Interviewer: The target is a HicB-like antitoxin domain-containing protein from Exiguobacterium, and the binder is an 84-residue miniprotein.

Target sequence: MQKFKYYAVITPDLEDGGFLVRFPDLENVYTEGETLLESVKHAEEVLESMLEVMIDYNDEFSPPSPVSEITIAEGESLVAVEVNVTPKGTTGDFRR

Starting binder: MEEYDFTRREYDLIAHLLRRRMRGRKERSPELDEEIREIANRFVRGKVKLLKREARERGEELDAEAIREALAERLRDIIELVRR

Modelled complex:
Amino acid sequence: MQKFKYYAVITPDLEDGGFLVRFPDLENVYTEGETLLESVKHAEEVLESMLEVMIDYNDEFSPPSPVSEITIAEGESLVAVEVNVTPKGTTGDFRR
Amino acid sequence: MEEYDFTRREYDLIAHLLRRRMRGRKERSPELDEEIREIANRFVRGKVKLLKREARERGEELDAEAIREALAERLRDIIELVRR
Repeated sequence: MQKFKYYAVITPDLEDGGFLVRFPDLENVYTEGETLLESVKHAEEVLESMLEVMIDYNDEFSPPSPVSEITIAEGESLVAVEVNVTPKGTTGDFRR
Repeated sequence: MEEYDFTRREYDLIAHLLRRRMRGRKERSPELDEEIREIANRFVRGKVKLLKREARERGEELDAEAIREALAERLRDIIELVRR
């Protein structure tokens, strides 16, 4: 089991309602929710799932950027999203 | 005919999230089918929001309804493939 922490940027959708969730450090990882709390829950799910995919395929992925390097616009929220990922396998003895 | 599609990486993510939801549940049920549709719709709504934001940044208008329809059609295909 490995612990990962990435920042998500949550943007209100003033036209259609709800929120867009993006991960600045992870391409193609996004989701949405009707409320801010739901958006955070969905962010955890999609982050965990994508990290599992990349780990299972031995894909390279970016380390999290420090918060000081992440720029958000007025009205956006910045949220730390922490997930635990268990690699697929029998024992889970994942050596470096 | 359809101008919009998900990327390969997005399809991998969608499939993986669906598999996680089905983990430990051996039988398909109306409740599970509804959960599968909800996950699929979440990706359609998310992609539309993302594309709208990008177009707005460029000062461009986007036909959001046409995109939504095209993406929804793509996900119907995935759901059928998973049924096999």

Where do they meet?

Designer: The binder's first helix lies along a target helix bearing hydrophobic V46 and M50 among acidic E45, E48 and E52. Its second helix covers the target's strands around L20, Y30 and E32, reaching an acidic loop at E15 and D16. Every structure here, and every gain, loss or tie in binding, is computed rather than measured.

Interviewer: The starting binder is the current lead. Is R83L an upgrade over it?

Designer: No, it's predicted to be a sideways move. Position 83 is on the binder's third helix, where neither arginine nor leucine keeps contact with the target. The mutation isn't kept.

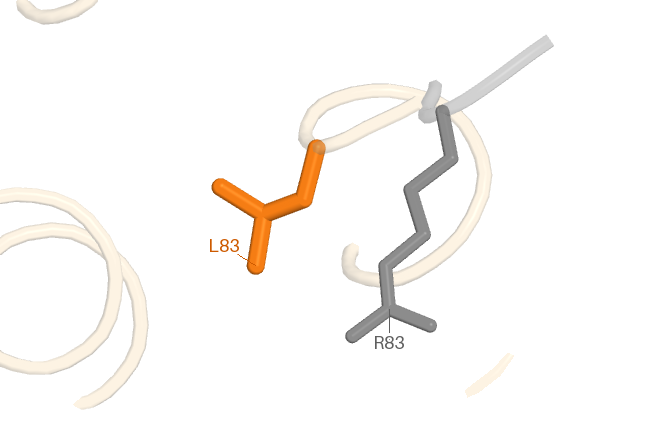
R83L has no target residue near enough to draw; close-ups show old side chains in gray, new ones in orange and target residues in blue. Dashes in these pictures mark polar contacts in a single prediction; only those that persist from model to model count as bonds in the text.

Interviewer: Could L13W cost the binder some of its grip?

Designer: No, the modelled grip stays about as before. Leucine, on the first helix, rests against target V46, S49 and M50. Tryptophan keeps M50, reaches target N28, V53 and M54, and hydrogen-bonds to D59. But binder R9 loses its packing against target N28 and M50, so the larger ring may simply trade contacts. Leucine stays.

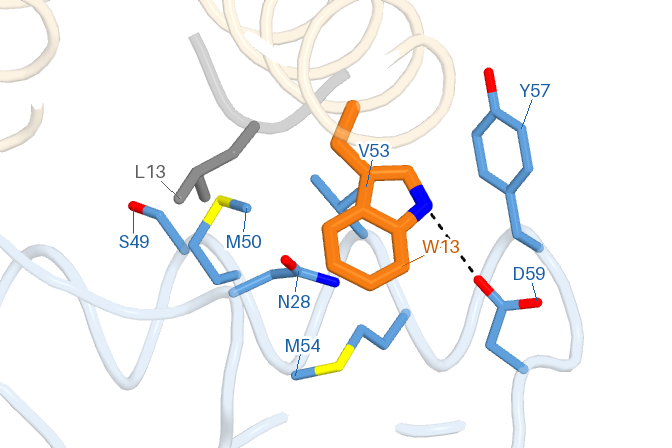
L13W with target N28, M50, V53, M54 and D59.

Interviewer: Judge E10Y/R42Q/K49Y: does binding drop?

Designer: Yes, predicted binding drops sharply. Y10 adds contact with target M50, but on the second helix, Q42 loses the salt bridge to target E45 and Y49 loses the one to target D13. Removing positive charges that face acids is a plausible cause, though no single mutation can be blamed.

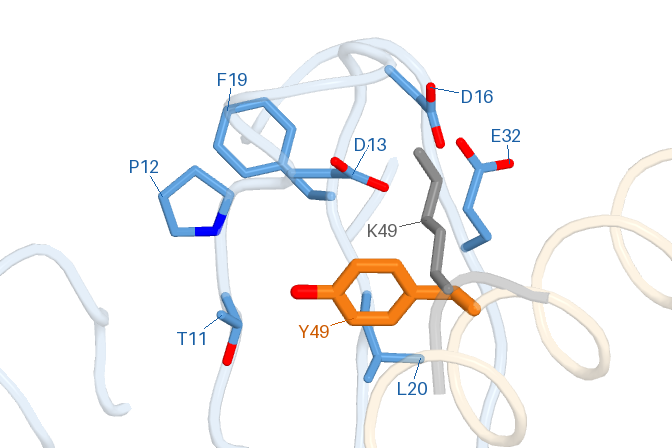
K49Y with target D13, F19, L20 and E32.

Interviewer: Is R45N an upgrade over the current lead?

Designer: No, it's a computed tie, and isn't kept. Asparagine on the second helix still touches target E32 but gives up arginine's salt bridge to it. That bridge appears dispensable here.

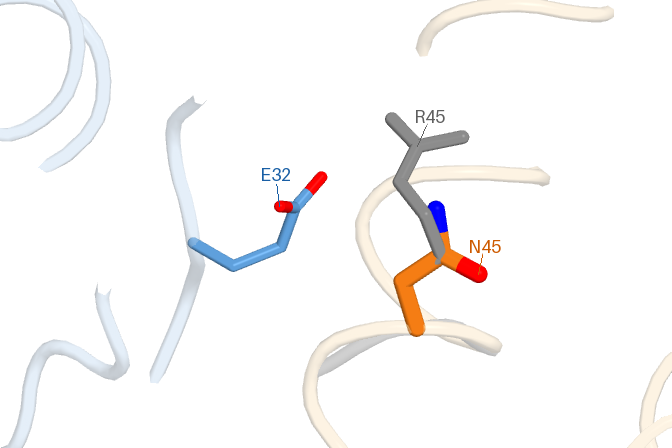
R45N beside target E32.

Interviewer: Could R45F/G46Q/R56L weaken the binder's hold?

Designer: Yes, the predicted hold loosens greatly. All three sit on the second helix. F45 touches target E32 without a salt bridge, and L56 loses the bridge to target E15. Glutamine meets target Y30 where glycine only grazed the strands. Lost charge pairing or crowding at position 46 could be responsible.

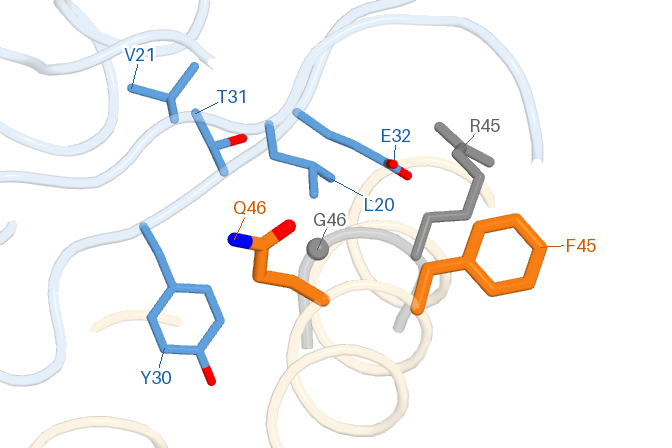
G46Q and R45F with target L20, Y30, T31 and E32.

Interviewer: Take L13V/G46A/A72Q. Does binding fall?

Designer: No, it's expected to hold steady. A46 settles against target Y30, T31 and E32, while the shorter V13 keeps target M50 but loses V46. Position 72, on the third helix, makes no lasting contact either way. Gains and losses may cancel, and the current lead stands.

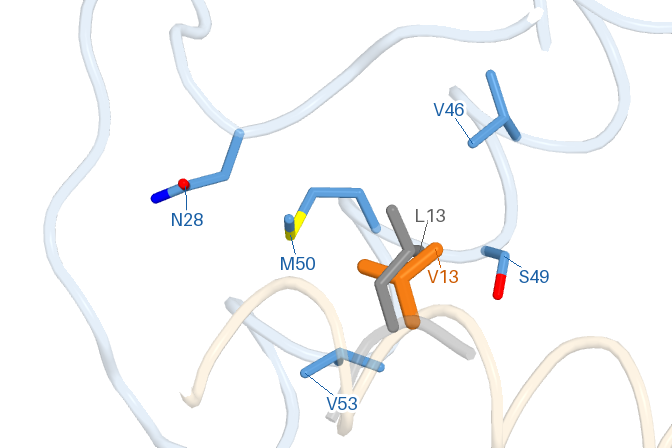
L13V with target V46, S49 and M50.

Interviewer: Does E10P/R21H/R42L improve on the current lead?

Designer: No, it's a large predicted downgrade, and the binder shifts on the target. P10 loses the hydrogen bond to target Y30, and proline may also distort the first helix. Binder R21 and R42 both pair with target E45, and neither replacement does. Leucine still lies against that acid but cannot balance its charge.

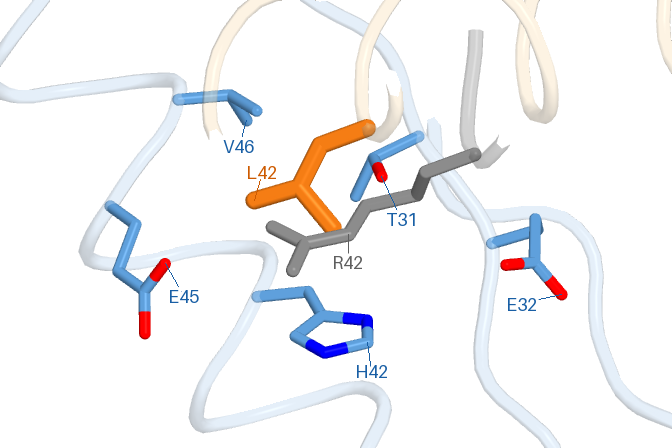
R42L with target T31, H42, E45 and V46.

Interviewer: Could L17A/R42K/R45Y cost some grip?

Designer: Yes, the modelled grip loosens a great deal. A17, on the first helix, no longer reaches target E45, and Y45 loses the salt bridge to target E32. K42 stays positive and touches target H42, yet doesn't bridge to E45. Arginine's reach and shape may matter as well as its charge, though this round doesn't isolate that.

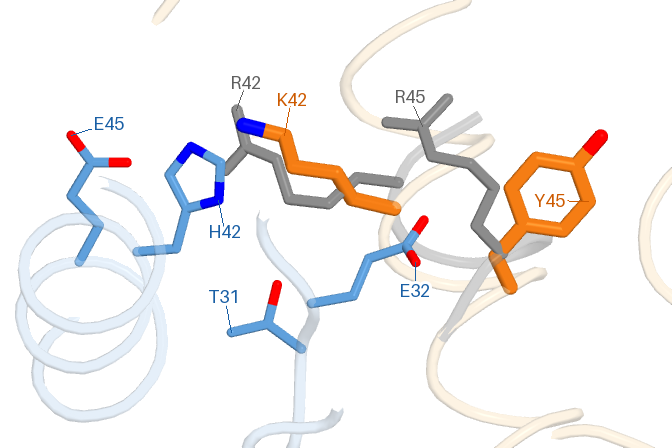
R42K and R45Y with target E32, H42 and E45.

Interviewer: Judge G46A alone: does binding drop?

Designer: No, predicted binding climbs, and this becomes the current lead. Glycine hardly meets the target's strands, whereas alanine's methyl group fits against Y30, T31 and E32 there. It probably fills a small gap, and alanine also favors a helix. That suggests its companions in the earlier round masked the benefit.

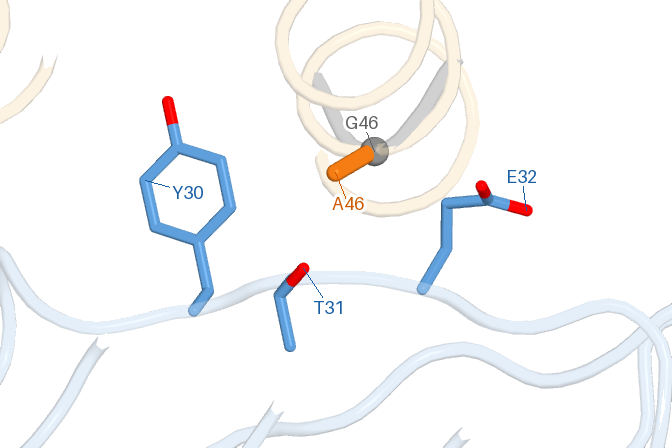
G46A with target Y30, T31 and E32.

Interviewer: Is R20L/R42Y/A46P an upgrade over that?

Designer: No, it's a steep computed downgrade, with a shifted pose. L20, on the first helix, loses the salt bridge to target E48, and Y42 loses the one to target E45. Proline touches the same residues as alanine, but it lacks the backbone hydrogen a helix uses for bonding and may bend this one.

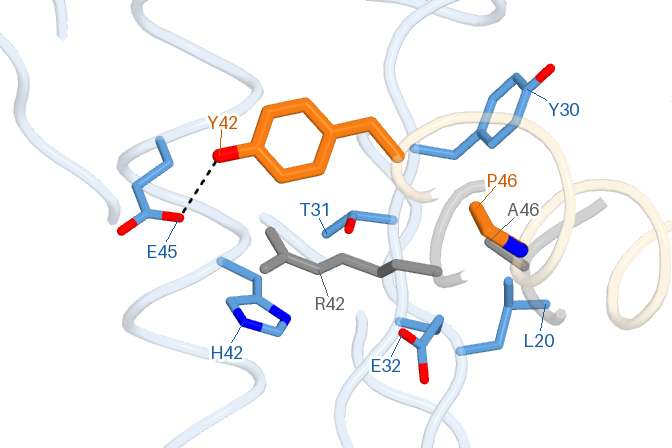
A46P and R42Y with target Y30, T31, E32 and E45.

Interviewer: Could D12P loosen the grip?

Designer: Yes, the predicted grip loosens. Aspartate only brushes target V53 and Y57, and proline sits more firmly against Y57. However, binder R9 loses target N28 and M50, and binder L13 loses target V46. Proline probably disturbs the first helix enough to displace its neighbors.

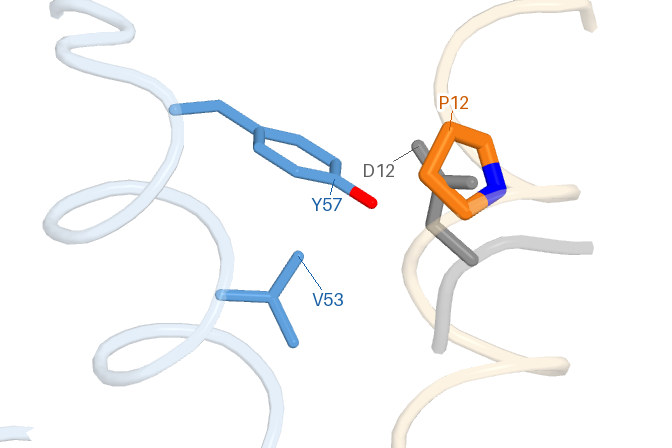
D12P with target V53 and Y57.

Interviewer: Consider F6L/R21Y/R42Y. Does binding decline?

Designer: Yes, modelled binding falls a long way, and the pose moves. Position 6, in a binder loop, only skims target Y30 with either side chain. Both tyrosines give up salt bridges to target E45, although Y42 still touches target E32 and H42. Aromatic contact seems a poor substitute for that pairing.

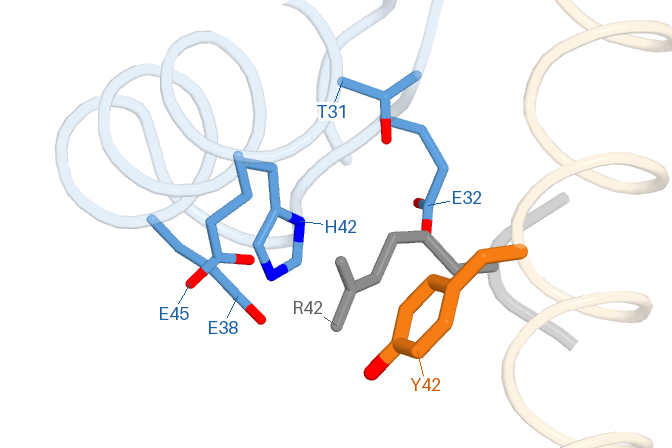
R42Y with target E32, H42 and E45.

Interviewer: Is L17M/R20K/A40G an upgrade?

Designer: Yes, it's a predicted upgrade, and all three join G46A in the current lead. Leucine touches only target E45, while flexible methionine also reaches V46 and S49. K20 bridges to target E52 as well as arginine's partner, E48. Position 40, on the second helix, has no lasting contact before or after. Broader packing and charge pairing may both help, but the credit can't be divided.

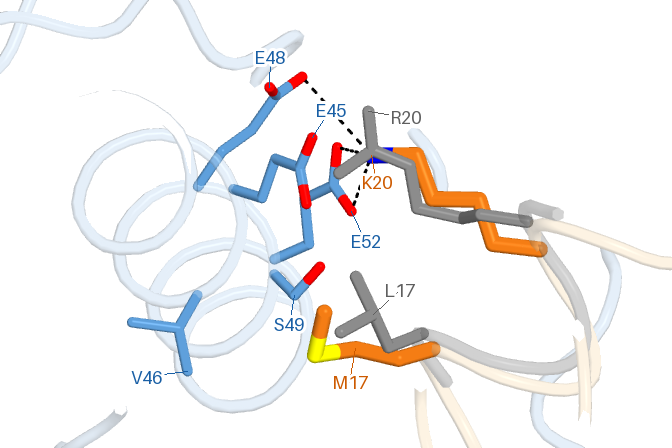
R20K and L17M with target E45, V46, E48, S49 and E52.

Interviewer: Could L13A/H16N/G24E cost the binder its hold?

Designer: No, the computed hold is much the same, so the current lead stays. A13 loses target V46 but keeps S49 and M50. On the same helix, N16 gives up histidine's packing against target S49, E52 and F94, but hydrogen-bonds to S49 and E52, which may compensate. Loop position 24 stays clear of the target.

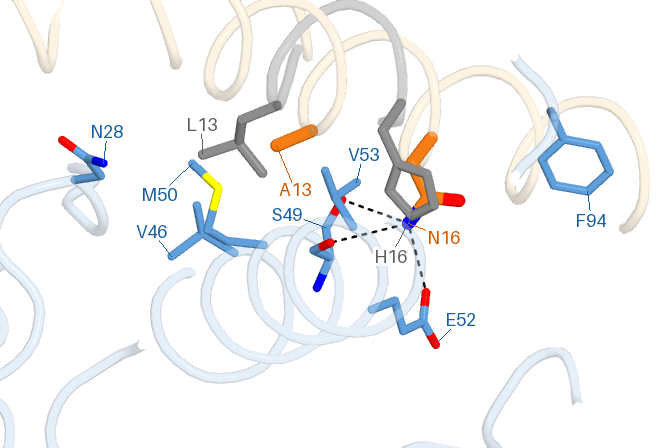
H16N and L13A with target V46, S49, M50, E52 and F94.

Interviewer: Judge L50I: does binding drop?

Designer: No, it holds steady in the prediction. On the second helix, isoleucine keeps leucine's contacts with target L20 and Y30 but loses R22. Either hydrophobic shape seems adequate for this patch, and leucine is retained.

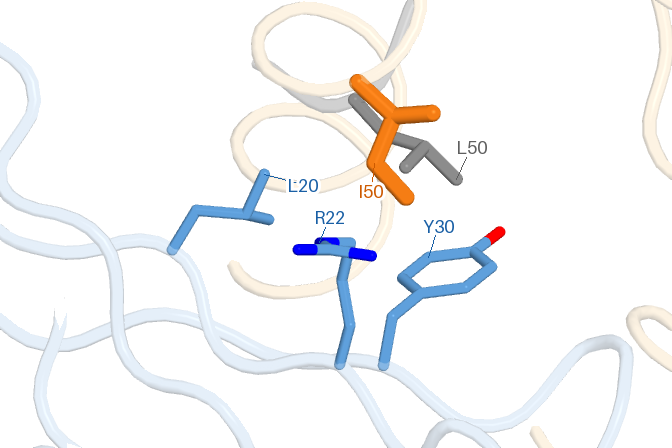
L50I with target L20, R22 and Y30.

Interviewer: Is E10W/A46W/R53Y a step up?

Designer: No, it's predicted to be a big step down. W10 loses the hydrogen bond to target Y30. Y53 removes a like-charge encounter with target R22, but loses contact altogether. W46 touches the same residues as alanine with far more bulk, so it may wedge the surfaces apart. Several first-helix contacts disappear too, though the cause isn't isolated.

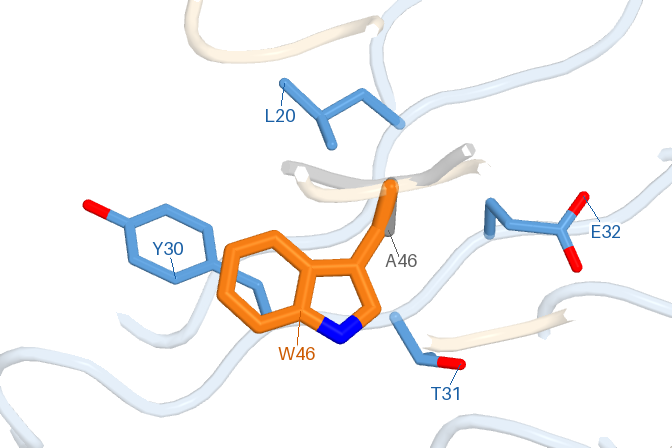
A46W with target L20, Y30, T31 and E32.

Interviewer: Could D12E/L13A/H16N weaken the grip?

Designer: No, the expected grip is about unchanged, and these aren't kept. E12 trades a salt bridge to target R96 for contact with target V53 and a hydrogen bond to Y57. A13 again loses target V46, while N16 hydrogen-bonds to target S49 and E52. The exchanges appear to balance.

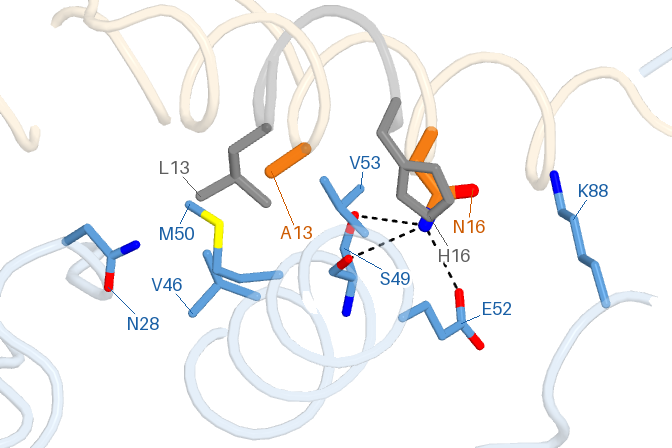
H16N and L13A with target S49, M50, E52 and V53.

Interviewer: Which design comes out best overall?

Designer: The one carrying L17M/R20K/A40G/G46A. It is predicted to bind far better than the start, with a confidently modelled interface.

Final binder: MEEYDFTRREYDLIAHMLRKRMRGRKERSPELDEEIREIGNRFVRAKVKLLKREARERGEELDAEAIREALAERLRDIIELVRR

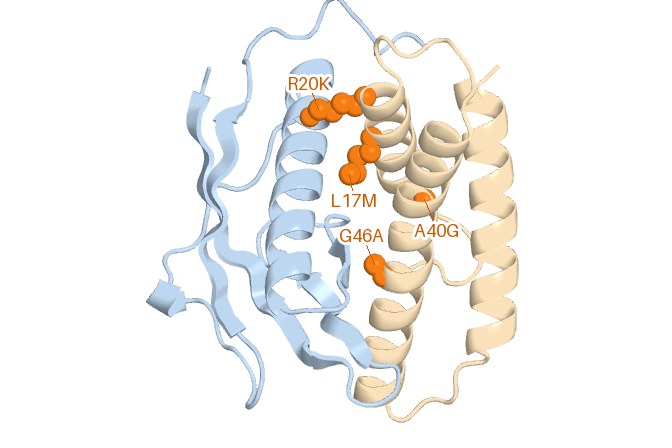
The final complex, with the target pale blue, the binder pale orange and the changes L17M/R20K/A40G/G46A as orange spheres.

Interviewer: So what does this target want from a binder?

Designer: The predictions favor close packing bordered by positive side chains. Against the target's strands, that means alanine at binder position 46, the only mutation to give a gain on its own, and leucine or isoleucine at 50. Along the target's helix, they favor binder M17 for packing and K20 for the acids, though those come as a set with A40G. Binder position 13 accepts side chains from alanine to tryptophan, all touching target M50, and position 16 accepts histidine or, alongside A13, asparagine.

They also favor keeping binder R42 paired with target E45. Every variant replacing it fares far worse, even with lysine, although each carries other mutations. Similar but thinner evidence supports binder K49 against target D13 and binder E10 against target Y30, whereas the salt bridge from binder R45 can be spared. The predictions argue against prolines in the contacting helices, bulky side chains at position 46, and removing several positive charges from the face that meets this acidic target.